Client: The target is antibiotic biosynthesis monooxygenase from Acidimicrobiia: MAESIIVTGVIDIDPDQREAAIAATHTVMEATRAEDGCELYVFSADTADQGRFYVSEQWRDQAAMDAHMASPHLAAFMGAMGEFGVKSASLTKWTGATAEKLM

The starting nanobody is: QVQLVETGGGLVQAGGSLRLSCAASGNLSGILWVGWFRQAPGKQRELVAAIMSDGSTYYADSVKGRFTISRDNTKGSVYLQMNSLKPEDTAVYYCAAFKRLPDGGYAPYWGRGTQVTVSS

Folding the sequences together gives this model.
Amino acid sequence: MAESIIVTGVIDIDPDQREAAIAATHTVMEATRAEDGCELYVFSADTADQGRFYVSEQWRDQAAMDAHMASPHLAAFMGAMGEFGVKSASLTKWTGATAEKLM
Amino acid sequence: QVQLVETGGGLVQAGGSLRLSCAASGNLSGILWVGWFRQAPGKQRELVAAIMSDGSTYYADSVKGRFTISRDNTKGSVYLQMNSLKPEDTAVYYCAAFKRLPDGGYAPYWGRGTQVTVSS
């Protein structure tokens, strides 16, 4: 019944732009977390690799994710990412999983 | 797979107007939004205006009331009418489109940009 959509990802950027990237992620995280159907949205900076970020997302359903992908705040973030010297980005969508709380 | 070509940039005096056009070609199915970004020297690229597939619009606070985005559904062209231009509007303006792909993924497409220069 509750089949959330999970997104996991790794983004590599110019390490010299780490602090600017962190600031931009705060803005998009705040706006995204307010969206209907957003269950989790977080960027994590790698503590040892100054240019590596991880993303974790969870969406109630495909409609919620599609609305996110059409949102102005994501469009704004995508524009800003061009300034961070993105070297690679690998995001994977996972569907069909069921959640079972372990704790 | 989508090509975007911007036209309409140029030099204009403060207080003047310009109209930018974005012509899209290729496979246009699945577009979620089309928008205009701008980048001034030494600044981050910022979203200026966007029109969503359902027709709703977004504007950055710095341009509200001065800029209008519109779409010609028959041609697939998107326009940015820029009125009451200020020197701080000087930038390269980029058209961008974001679409959902048949395989369930998403992809952005960017134009090459057009220069807008507003003289004081």

Consultant: Every structure and binding outcome here is a computer prediction, not a measurement.

Client: Numbering sequentially along each chain, what do the binder's CDR3 edits R100Y, G104W and P108V do?

Consultant: Predicted affinity falls sharply. R100 forms a salt bridge with target D66, which neutral tyrosine cannot replace. G104 and P108 only graze target K93 and M78, respectively. The variant has no reliable bound structure, and the loss cannot be assigned to one edit.

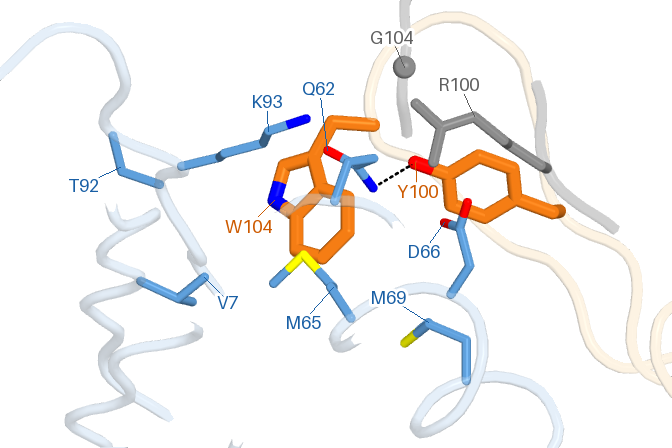
R100Y and G104W near target D66 and K93, with old side chains gray, new ones orange and target residues blue. Dashes in these pictures mark polar contacts in a single prediction; the text counts only contacts that most of the models share.

Client: What about Y58R, F98Y and R100T?

Consultant: That variant is a much poorer predicted binder. In the starting design, framework Y58 rests on target P72, and F98 in CDR3 lies against target M69 and M78. The edits make both hydrophobic contacts more polar and remove the charge at 100. Any of these could matter, but the new contacts are uncertain.

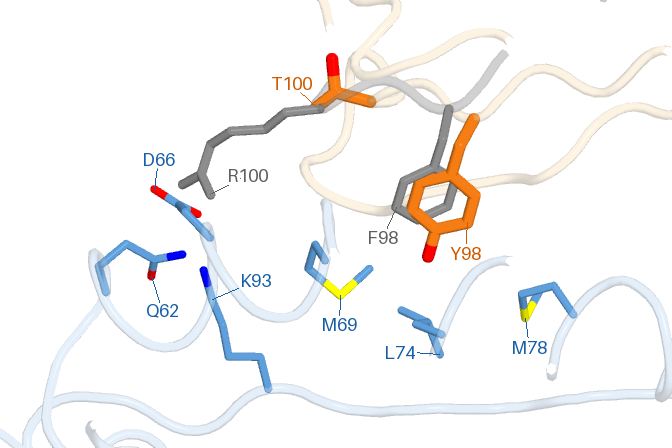
F98Y and R100T beside target D66, M69 and M78.

Client: And R100Y with Y106M?

Consultant: The pair is predicted to impair binding. Y106 in CDR3 hydrogen-bonds to target Q62 and D66 while leaning on M69. Methionine lacks its hydroxyl, so D66 presumably loses both original partners, though this variant cannot be placed with confidence.

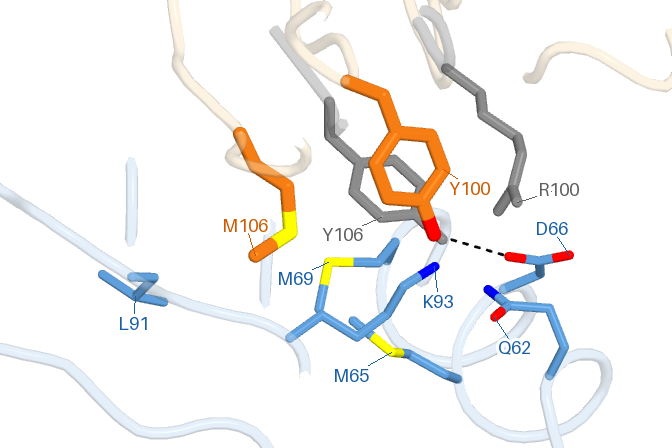
Y106M and R100Y near target Q62, D66 and M69.

Client: How does L32A fare alone?

Consultant: It brings a large predicted loss. L32 in CDR1 touches target M69 and A70. Trimming it to a methyl group may remove packing that the starting design depends on, and no dependable binding mode emerges.

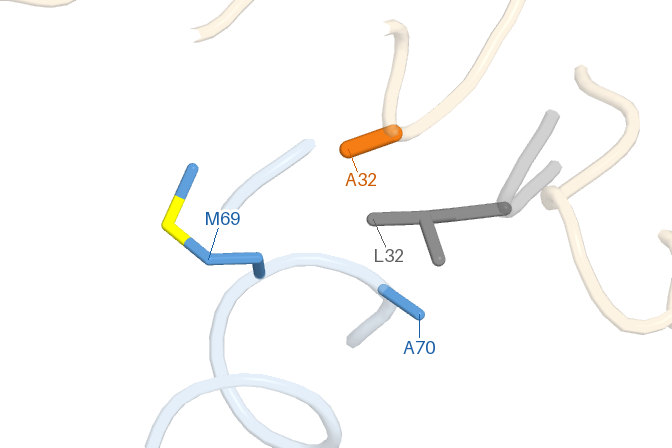
L32A next to target M69 and A70.

Client: What does F98L do?

Consultant: Predicted affinity rises, and this variant becomes the current lead. Leucine meets the same target residues as phenylalanine, M69 and M78, so the contacts alone don't explain the gain. A smaller, branched hydrophobic side chain may fit these flexible methionines better than a flat ring.

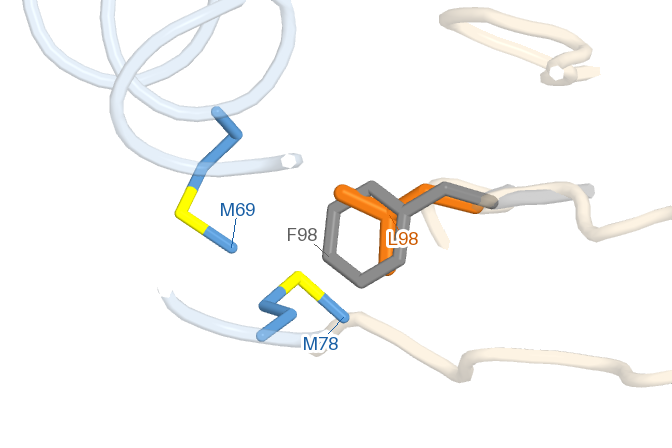
F98L with target M69 and M78.

Client: Suppose that lead takes L32A, Y58H and R100K.

Consultant: It is predicted to bind more tightly, and all three edits carry forward. K100 keeps the salt bridge to target D66 without arginine's close approach to target K93, which may ease repulsion between positive charges. H58 still sits on target P72, and A32 touches target A70 where leucine touched M69.

Elsewhere, binder R45 gains a hydrogen bond to the backbone of target G79, and binder M52 reaches target S71. Binder W33 gives up its hydrogen bond to the target's M69 backbone and its contact with A70, while the binder's G104 backbone loses a hydrogen bond to target K93. No single edit earns the credit, but L32A, so costly alone in the starting design, is tolerated in this setting.

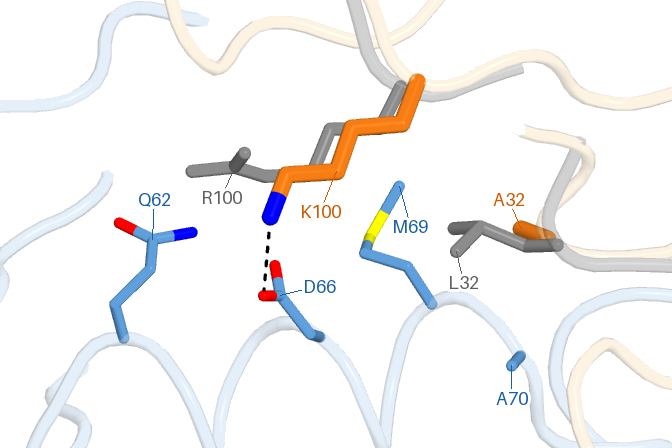
R100K and L32A near target D66, M69 and A70.

Client: What happens with G30N and G105S?

Consultant: They give a predicted gain and join the current lead. Neither position 30 in CDR1 nor 105 in CDR3 makes lasting contact with the target, before or after. Replacing flexible glycines might steady the loops, but that is conjecture, and the two effects cannot be separated.

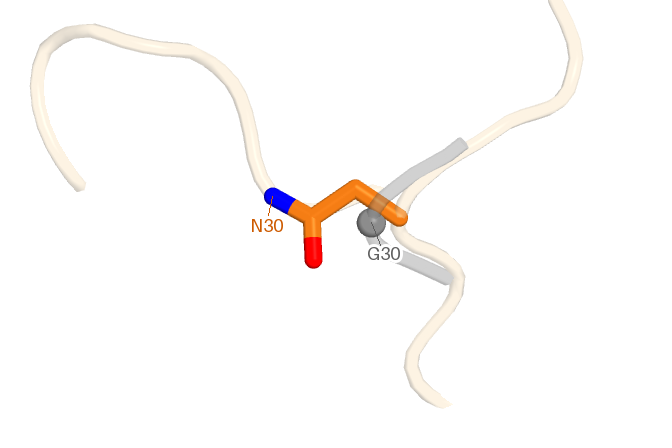
G30N, with no target residue close enough to draw.

Client: How about H58W in the framework?

Consultant: Predicted affinity is essentially unchanged, so the current lead keeps histidine. Both rings lie against target P72. Aromatic faces generally suit proline, and the extra surface of tryptophan appears to add little.

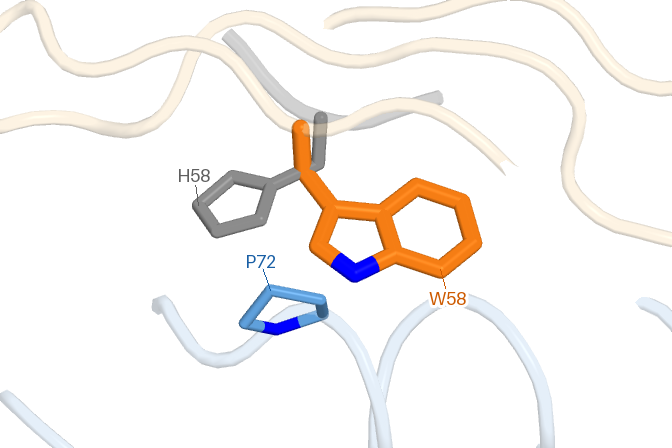
H58W beside target P72.

Client: And A32M together with Y106M?

Consultant: The variant is predicted to bind far more weakly. In the current lead, A32 touches target A70, while Y106 hydrogen-bonds to target D66 and rests on M69. Methionine needs more room at 32 and cannot donate that bond at 106. With no trustworthy complex, either remains a possible cause.

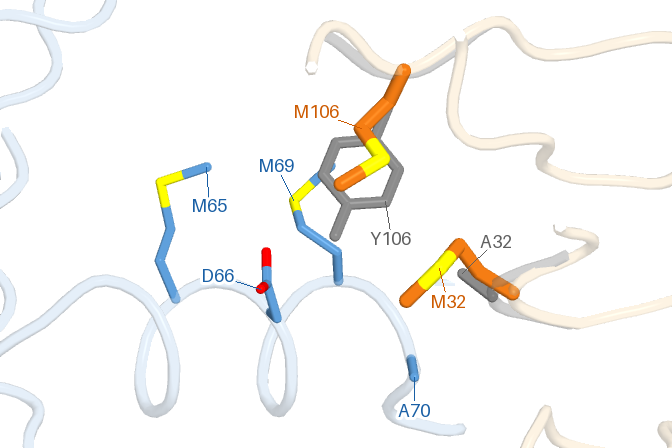
Y106M and A32M, overlaid on the earlier design's pose, near target D66, M69 and A70.

Client: What comes of A32T, L98Y and Y106L?

Consultant: Predicted affinity falls steeply. Threonine adds a polar branch where alanine meets target A70, tyrosine brings a polar ring to target M69 and M78, and leucine has no hydroxyl for target D66. These are inferences from the current lead, since the variant's placement is unresolved.

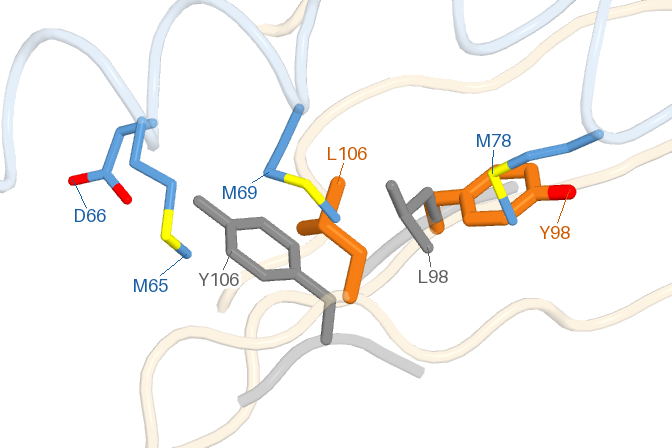
Y106L and L98Y, overlaid on the earlier design's pose, near target D66, M69 and M78.

Client: What about K100R and Y106W?

Consultant: This is a poorer predicted binder. W106 still covers target M69 but drops the hydrogen bond to D66. R100 retains the salt bridge with target D66, yet again brings positive charge near K93. Binder A32 picks up contact with target M69, apparently too little to compensate. Either edit could account for the loss.

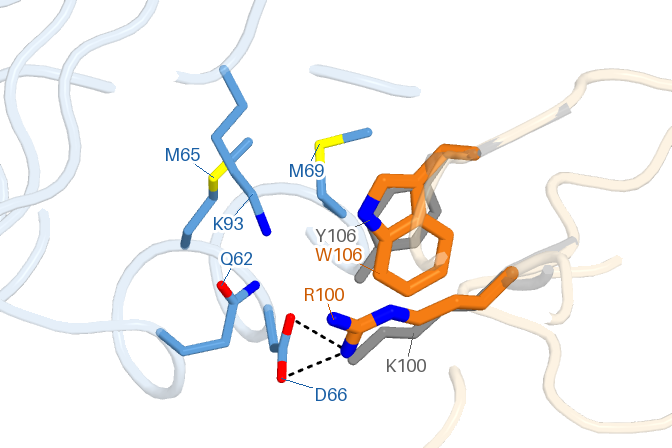
Y106W and K100R near target D66, M69 and K93.

Client: How does G104Y, in CDR3, turn out?

Consultant: It is predicted to impair binding severely. Tyrosine, like glycine, only brushes target K93, so the local contacts offer no explanation. Farther away, binder R45 loses its hydrogen bond to the backbone of target G79. The loop may need a shape that glycine adopts easily, which would also fit the earlier variant containing G104W.

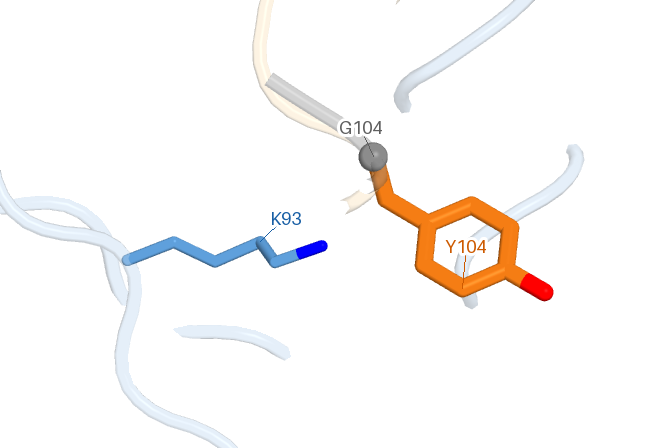
G104Y beside target K93.

Client: And W33I, in CDR1?

Consultant: The predicted loss is large. In the current lead, W33 lies against target A75, whose small side chain leaves room for a broad ring. Isoleucine probably cannot cover the same surface, although there is no reliable bound structure to confirm it.

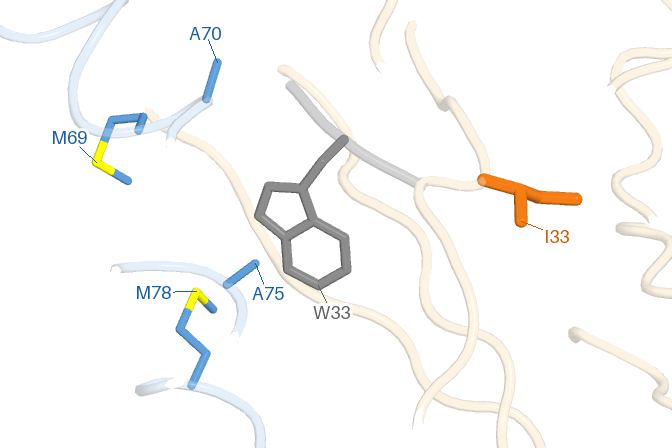
W33I, overlaid on the earlier design's pose, near target M69, A70, A75 and M78.

Client: What does Y106H do by itself?

Consultant: Predicted affinity falls a long way. Histidine stays in contact with target M69 but does not reproduce tyrosine's hydrogen bond to D66, perhaps because it is too short. Binder L98 also loses touch with target M69, so the effect extends to neighboring packing.

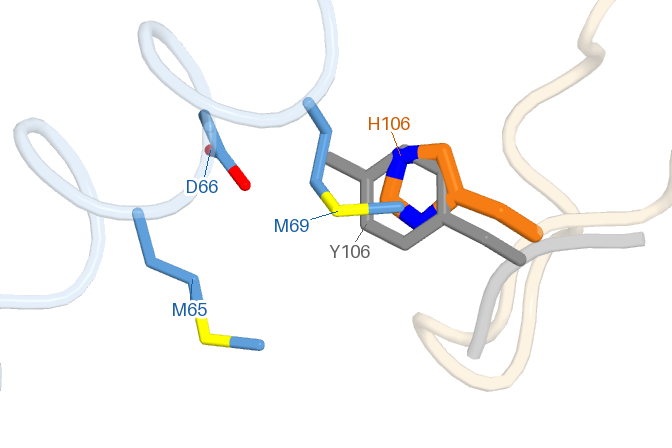
Y106H with target M65, D66 and M69.

Client: And Y106I?

Consultant: That variant is predicted to bind much more weakly, and its position on the target is uncertain. Isoleucine offers neither a ring for target M69 nor a hydroxyl for D66. As a lone edit, it suggests that hydrophobicity is not enough here.

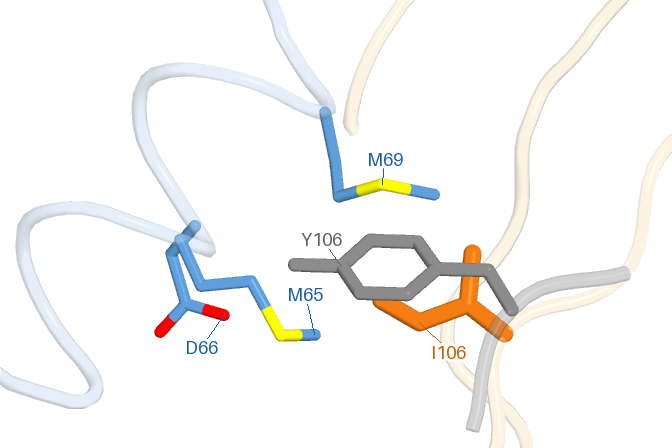
Y106I, overlaid on the earlier design's pose, near target M65, D66 and M69.

Client: What is the effect of H58Q, Y106F and P108I?

Consultant: Together they make a far poorer predicted binder, with no convincing bound arrangement. Phenylalanine keeps the ring at 106 but cannot hydrogen-bond to target D66. Glutamine removes the ring facing target P72, and isoleucine replaces a rigid CDR3 proline that now rests on target M78. The result fits a role for the hydroxyl without isolating it.

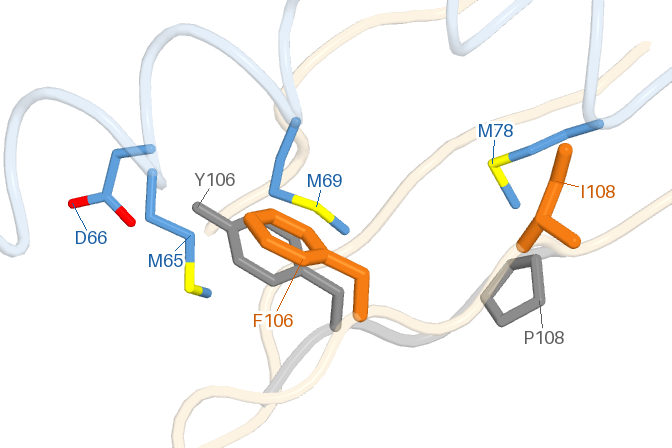
Y106F and P108I, overlaid on the earlier design's pose, near target D66, M69 and M78.

Client: Which design is best overall?

Consultant: The current lead, carrying G30N, L32A, Y58H, F98L, R100K and G105S. It is predicted to bind far more tightly than the start, with a confidently modelled interface.

Its sequence is: QVQLVETGGGLVQAGGSLRLSCAASGNLSNIAWVGWFRQAPGKQRELVAAIMSDGSTHYADSVKGRFTISRDNTKGSVYLQMNSLKPEDTAVYYCAALKKLPDGSYAPYWGRGTQVTVSS

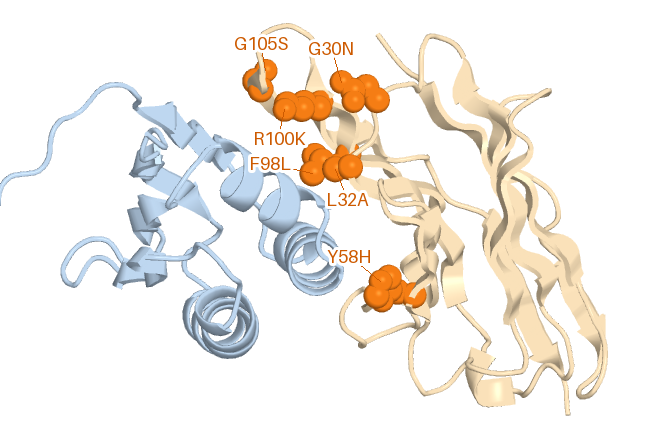
The final complex, with the target pale blue, the binder pale orange and side chains that differ from the start as orange spheres.

Client: So what does this target want from a binder?

Consultant: The predictions favor hydrophobic packing across a mostly helical surface, with polar partners for its acidic residues. In CDR3, that means tyrosine at 106 for target D66 and M69, leucine at 98 for target M69 and M78, and a positive charge at 100, probably best as lysine, that reaches target D66 while staying clear of K93. In CDR1, they favor tryptophan at 33 against target A75, while the preferred size at 32 depends on the surrounding edits. Histidine and tryptophan serve about equally at 58, against target P72.

The framework also carries much of the modelled interface, though these positions are untested: binder F37, L47 and W110 cover target A75, A76 and G79, while binder Q39 and R45 hydrogen-bond to target E83 and the G79 backbone, respectively.

The predictions argue against replacing binder Y106, shrinking W33 or adding bulk at G104. More tentatively, since these edits occur only in combinations, they disfavor tyrosine at 98 and a neutral residue at 100.